How do you grip a surface that is both greasy and charged? The target here, a four helix bundle protein from Flavobacteriaceae, displays tyrosines, methionine and leucines right beside a loop of consecutive glutamates. A binder has to cover the nonpolar groups while leaving the charged ones with either water or a suitable partner. The structures below are computer models, so read every effect on binding as a prediction rather than a measurement.

Target: MLTSGQIAQLNLWIEDTYGSPERLIQRLNELIYMLHYLEEEVFTQHEIQGAVETLKGLGRVLNWCGTEL

Starting antibody Fv: VH: EVKLVESGGGLVAPGGSLKLSCAASGFTISNNIMSWVRQTPEKRLEWVAYIIVSVNLTYYPDTVKGRFTISRDNAKNTLYLQMSSLKSEDTAIYYCIRITGSSRYWGQGTTLTVSS VL: DVLMTQTPLSLPVSLGDQASISCRSSQTLVSSFGITFLEWYLQKPGQSPKLLIYRVSNRASGVPDRFSGSGSGTDFTLKISRVEAEDLGVYYCFQPQPYTWTFGGGTKLEIK

Folding the sequences together gives this model.
């Protein structure tokens, strides 16, 4: 579980570095594009799949809407 | 061996619809960037759509946005292009493409002709 | 959209000549991760296009070393040091950056 301090630091980092969670999601999807584009030059498809699933998971969490509270 | 085989092209009247298929073998499309590119009778190459299959994100140029839909069936390892409201300028050879690293895999193409 | 301008449109050569094809983009092709998304393709009559060069200067597998790519940012060049008959066809530059992809208009390499 993330602490209140960790949540506050994530919000500051996102705002300071990207401006919004949507901008961070966009950057994560660009990284996934790059990994697929570079695939087979340096890494196998299996090696890339793990990285892609991690980035995809983070993107889904960032896109989660807490307003259902 | 990586192979891409397009099908479903034909002659269609303006305003009509057509769905192209691309059967992939030798790799799993689920972790790839897949695309449709067309070549006009004037030999111009035009990007039509691509999909980042792993995250199901699709992109289109303005010339086809709202008329064309790229999709896939991961279980069948097949890419699709649904085309509607077809115009004469959509007449082209349509290629299915896989982009990865130093490799570009193009199918043989399937021809769409839009004519009265 | 990124415009890709190729020059010349037609390049007549004698076999053994050096050939040079230019591609200029309306925007930088360098991504936020430092990758420059610029490729060169050759299409021979009756065939689908085949990759020659990716990421500006890297030759695809099986491409002879008489082909070389160079450039940066928005200005790119494909050179063929000694043209052979099998090099004839239409050359395209291509930028596959995220979101929108653009081909150049093509350069036909043909015998004088």

Binder residues are marked HC (heavy chain) or LC (light chain), and unmarked residues belong to the target. Numbering runs sequentially along each chain.

At the start, HC I33, HC Y50, HC I52 and LC W101 surround Y33, while HC I99 and LC F37 lie against Y37. LC F33 and LC I35 cover M34, and arginines from both chains pair with the glutamate loop. Each variant is built on and compared with the template, the best design so far.

What does HC Y105Q do in CDR-H3?

Result: Predicted binding is essentially unchanged, and the template stays. The tyrosine only grazes E40 and the glutamine finds no lasting partner, so little seems to depend on this side chain.

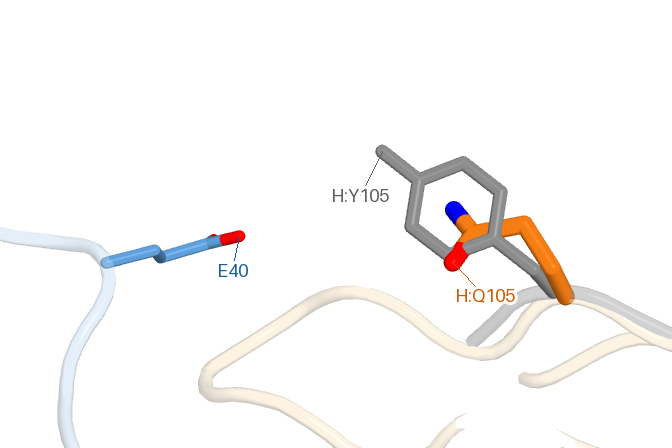
HC Y105Q near E40, with the old side chain in gray, the new one in orange and the target in blue. The close-ups each come from a single predicted structure, whose polar contacts are dashed; some don't hold up in repeat predictions, and the text doesn't count them.

What about HC N32D/L57G, spanning CDR-H1 and CDR-H2?

Result: The pair is predicted to weaken binding and is dropped. The variant cannot be placed reliably on the target, so its contacts are unknown. Glycine removes the leucine that rests on N29, and aspartate adds a charge near H36 and Q45. Either could be responsible.

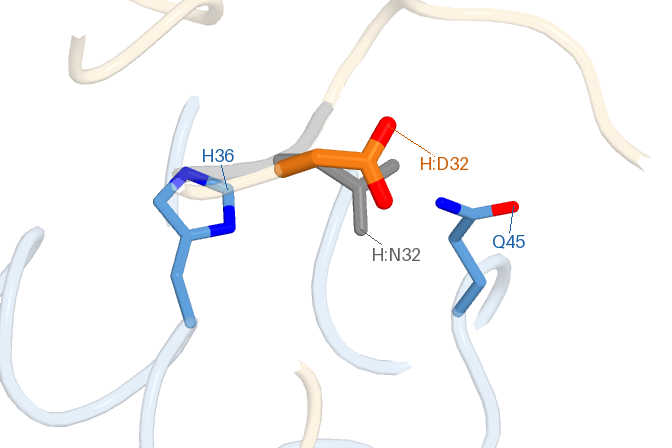
HC N32D near H36 and Q45, with the variant overlaid on the template's pose.

How does HC T100R fare with LC P96N?

Result: These edits are predicted to strengthen binding, and both enter the template. In CDR-H3, threonine simply lies against E40, whereas the longer, positive arginine forms a salt bridge with it and hydrogen-bonds to Q45. In CDR-L3, asparagine keeps the backbone bond to Y33 and trades proline's packing on Y37 for a hydrogen bond. Nearby, the HC G101 backbone switches partners from Y37 to H36. Better polar pairing is a plausible cause, though neither edit is tested alone.

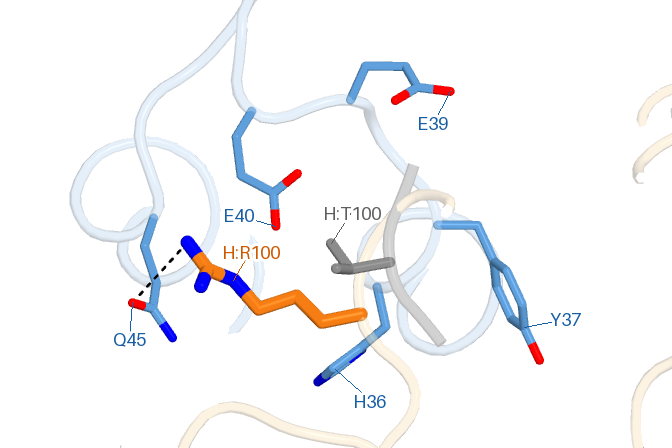
HC T100R among H36, Y37, E39, E40 and Q45.

Does LC I35M in CDR-L1 make a difference?

Result: It is predicted to strengthen binding and is carried forward. Both side chains touch M34, so the contacts offer no clear explanation, though flexible methionine may fit more comfortably. Elsewhere, HC S102 gains a backbone hydrogen bond to E40 and LC N96 loses its bond to Y37.

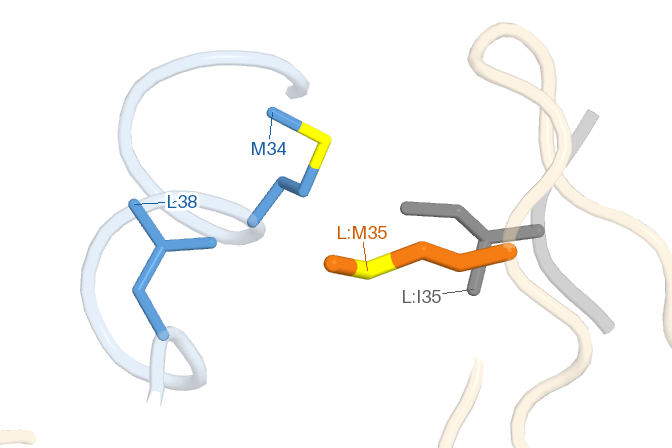
LC I35M beside M34 and L38.

What happens with HC N31L in CDR-H1?

Result: Modelled binding holds level, so the edit is not kept. Leucine still lies against Q45 and Q49, but the backbone hydrogen bonds to them disappear. Nonpolar contact may roughly repay that loss.

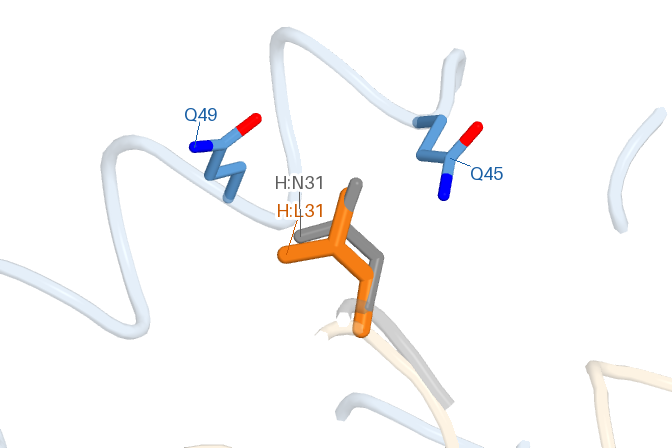
HC N31L beside Q45 and Q49.

How does CDR-H3 respond to HC I99F/S102H?

Result: This variant is predicted to weaken binding, and the template stands. Phenylalanine meets Y37 as isoleucine does, without finding another partner. Histidine leans on E39 but gives up serine's hydrogen bonds to E40, which may be the larger cost.

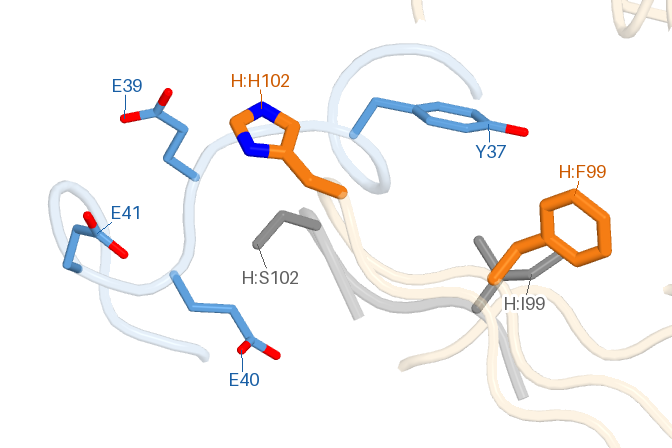
HC I99F/S102H with Y37, E39, E40 and E41.

And LC M35F?

Result: No real change in binding is predicted, so methionine stays. The ring reaches L38 as well as M34, suggesting that this nonpolar patch has room for it, although the extra contact brings no clear benefit.

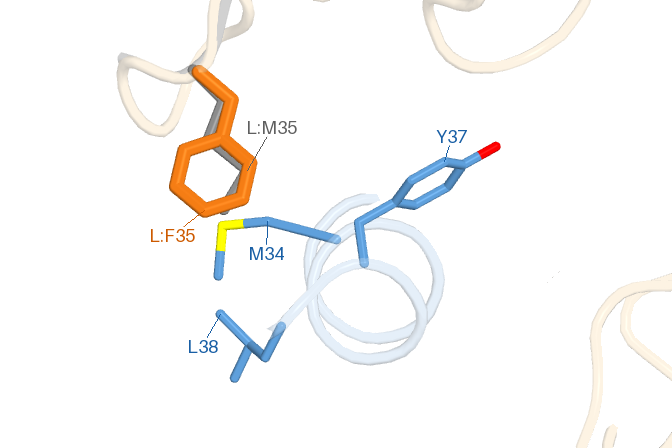
LC M35F beside M34, Y37 and L38.

What comes of HC N32D/I99P with LC S32D?

Result: The combination is predicted to weaken binding sharply and is discarded. LC S32 hydrogen-bonds to E30, and its replacement gains a salt bridge to R27 at the price of putting negative charge beside E30. Proline swaps packing on Y37 for a backbone hydrogen bond, while HC R100 shifts from E40 and Q45 toward H36 and Y37. HC D32 only brushes H36. Charge repulsion and a reshaped CDR-H3 are both plausible causes.

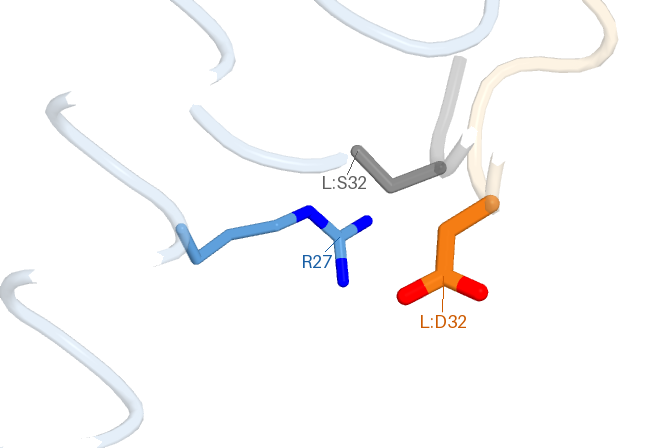
LC S32D near R27, with the old binder overlaid on the new pose.

Where does HC N32S with LC M35F/N96P lead?

Result: Predicted binding is much weaker, and none of the edits is kept. Phenylalanine spreads over M34, Y37 and L38, and the restored proline touches Y37, but HC I99 loses its hold on that ring. HC S32 hardly meets the target, yet its neighbour HC N31 loses contacts with Q45 and Q49. Since LC M35F is neutral alone, suspicion falls on the other edits or on the combination.

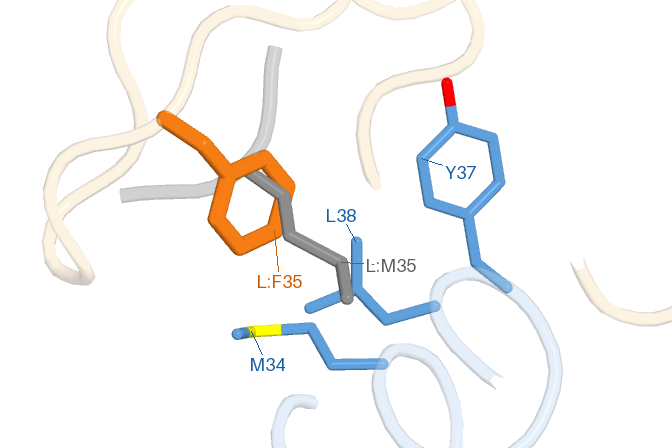
LC M35F in this combined variant, with M34, Y37 and L38.

What does HC S54E do in CDR-H2?

Result: It leaves predicted binding about where it was, and the template keeps serine. Glutamate preserves the backbone bond to K56, adds a salt bridge to it and rests against V52. It also approaches the negative E53, and backbone bonds to Q45 and E40 are lost elsewhere, so gains and costs may cancel.

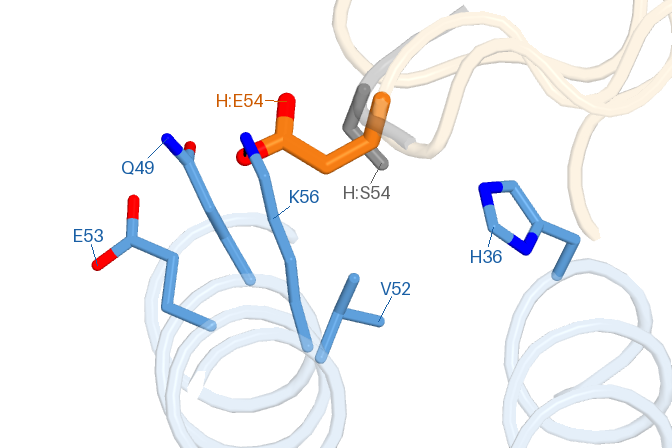
HC S54E among H36, Q49, V52, E53 and K56.

How about HC S54T/R104K with LC Y99D?

Result: A large weakening of binding is predicted, so the template is unchanged. Threonine adds contact with V52 and a hydrogen bond to E53, but lysine scarcely reaches Y37, where arginine packs. LC Y99 both touches and hydrogen-bonds to Q26 and E30, whereas aspartate holds neither. A short acid is probably a poor match for E30, though its share of the loss is unknown.

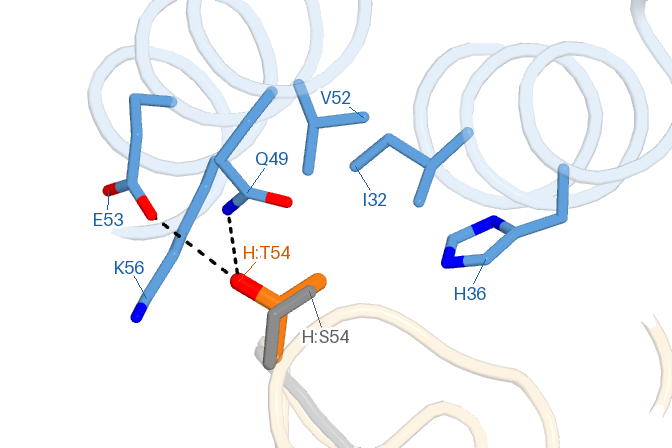
HC S54T with nearby target residues including V52, E53 and K56.

What follows from HC N32S/G101K/S102N?

Result: These edits are predicted to weaken binding greatly and are set aside. Lysine keeps glycine's backbone bond to H36, and both it and HC R100 form salt bridges with E40. However, asparagine loses serine's hydrogen bonds to E40, and HC N31, next to the new HC S32, slips off Q49. Added charge pairing apparently cannot make up for the disturbed fit.

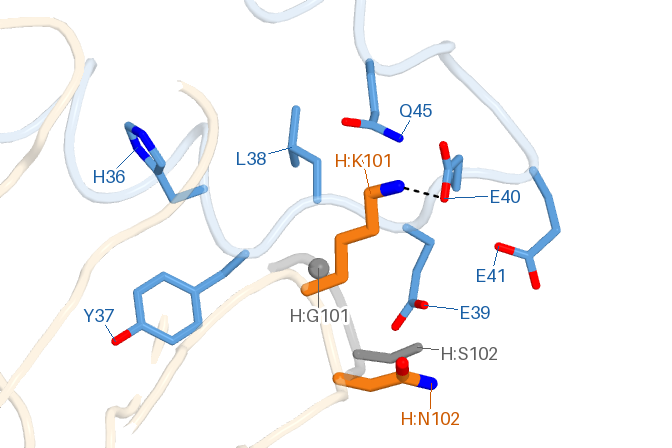
HC G101K/S102N along the target stretch from H36 to E41.

What if HC N31L/S54E is combined with LC P98M?

Result: Together they are predicted to strengthen binding, and this becomes the template. Leucine again lies on Q45 and Q49, and glutamate pairs with K56. Methionine keeps proline's contacts with E30 and Y33 while extending to N29. Each HC edit is neutral alone, so the gain could come from methionine or from the edits working together.

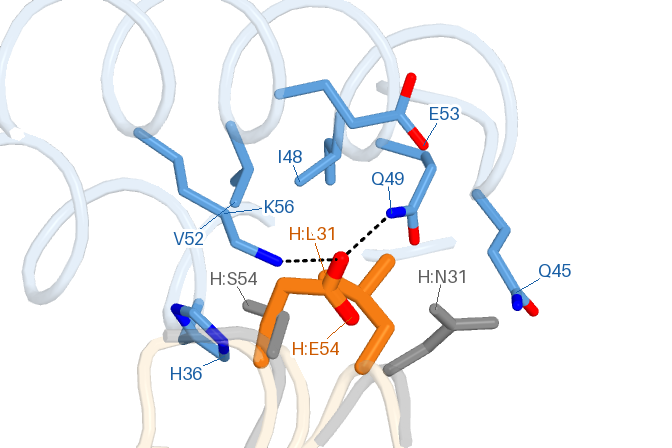
HC N31L/S54E with target residues including Q45, Q49, V52 and K56.

How does HC I29L/V55L do alongside LC M35F?

Result: The set is predicted to strengthen binding, and all three edits are adopted. HC L55 retains valine's contacts with I32 and K56 and adds N29, while LC F35 covers L38 as well as M34. HC position 29 has no stable target contact before or after. Broader packing may explain the gain, but LC M35F alone was neutral earlier, and no single edit can take the credit.

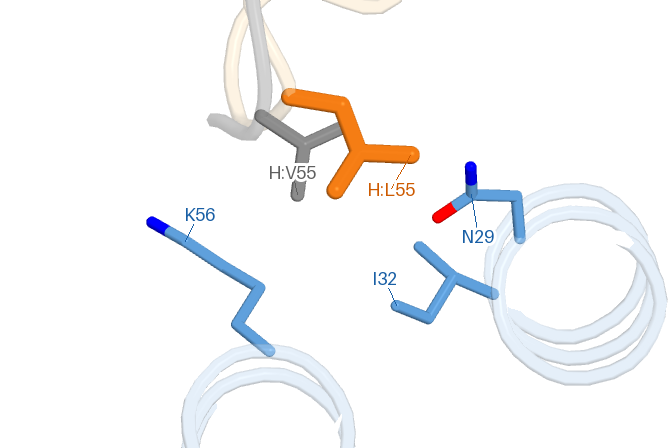
HC V55L beside N29, I32 and K56.

What is the effect of HC L31N/R100T with LC M98P?

Result: Restoring these starting residues is predicted to weaken binding, so the template holds. HC L31 now spans H36, Q45, I48, Q49 and V52, whereas asparagine reaches only Q49. Proline gives up N29. Threonine hydrogen-bonds to E40 and Q45, but the new polar bonds seem not to repay the lost packing.

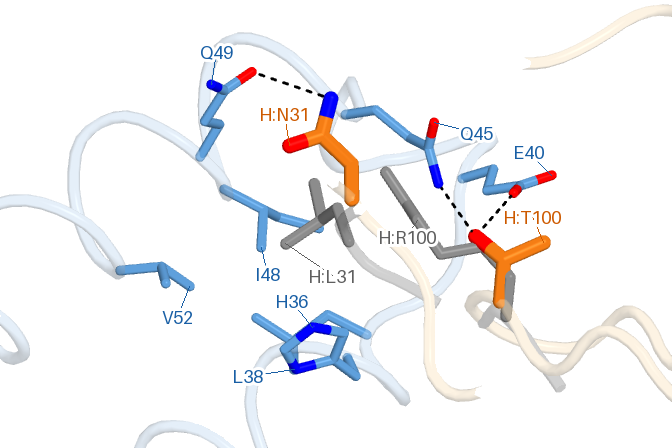
HC L31N/R100T with target residues including E40, Q45, I48, Q49 and V52.

What does HC S103D/R104K do in CDR-H3?

Result: Binding is predicted to weaken, and the pair is left behind. Aspartate replaces a hydrogen bond to E40 with a like charge beside it, and lysine again falls away from Y37. Either change could hurt.

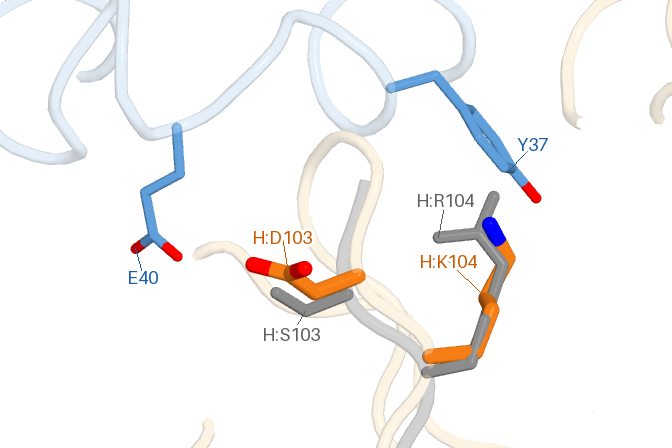
HC S103D/R104K beside Y37 and E40.

And HC S103N?

Result: Predicted binding is about the same, and serine stays. Asparagine preserves the hydrogen bond to E40, suggesting that either neutral donor can serve here.

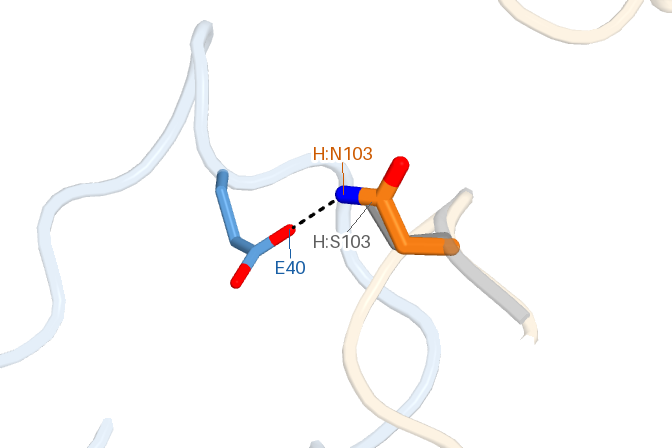
HC S103N beside E40.

The best design overall carries HC I29L/N31L/S54E/V55L/T100R and LC I35F/P96N/P98M. It is predicted to bind far more strongly than the start, and its interface is modelled with confidence.

Final design: VH: EVKLVESGGGLVAPGGSLKLSCAASGFTLSLNIMSWVRQTPEKRLEWVAYIIVELNLTYYPDTVKGRFTISRDNAKNTLYLQMSSLKSEDTAIYYCIRIRGSSRYWGQGTTLTVSS VL: DVLMTQTPLSLPVSLGDQASISCRSSQTLVSSFGFTFLEWYLQKPGQSPKLLIYRVSNRASGVPDRFSGSGSGTDFTLKISRVEAEDLGVYYCFQNQMYTWTFGGGTKLEIK

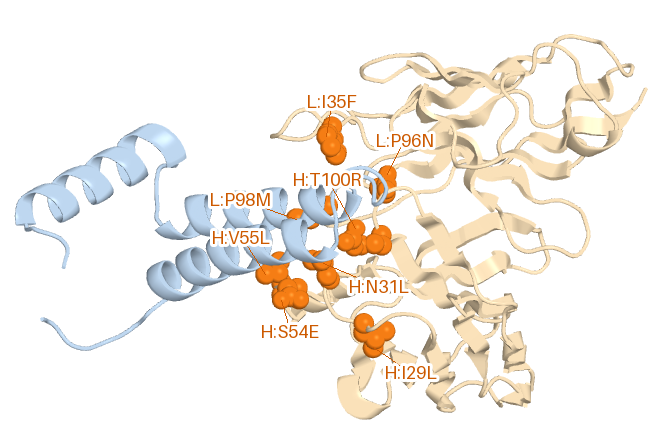
The final complex, with the target in pale blue, the binder in pale orange and side chains that differ from the start as orange spheres.

So what does this target want? At the centre, the predictions favor aromatic and aliphatic side chains around Y33 and Y37, supplied by HC I33, HC Y50, HC I52, HC I99 and LC F37. HC R104 also lies against Y37, and LC N96 and LC W101 add hydrogen bonds. Around that core, they favor broad nonpolar coverage: methionine or phenylalanine at LC 35 over M34 and, in combination with other edits, leucines at HC 31 and HC 55 and methionine at LC 98.

For the acidic residues, the favored designs rely on well-placed hydrogen bond donors. E40 is met by HC R100, HC S102 and serine or asparagine at HC 103, and E30 by LC S32 and LC Y99. Glutamate is tolerated at HC 54, where K56 can pair with it.

The warnings come from combined edits, so they are less certain. The predictions disfavor aspartate beside E30 or E40, proline or bulkier residues in place of HC I99, HC G101 and HC S102, lysine at HC 104, and replacing HC N32. They also caution against trading an existing close fit for a new salt bridge.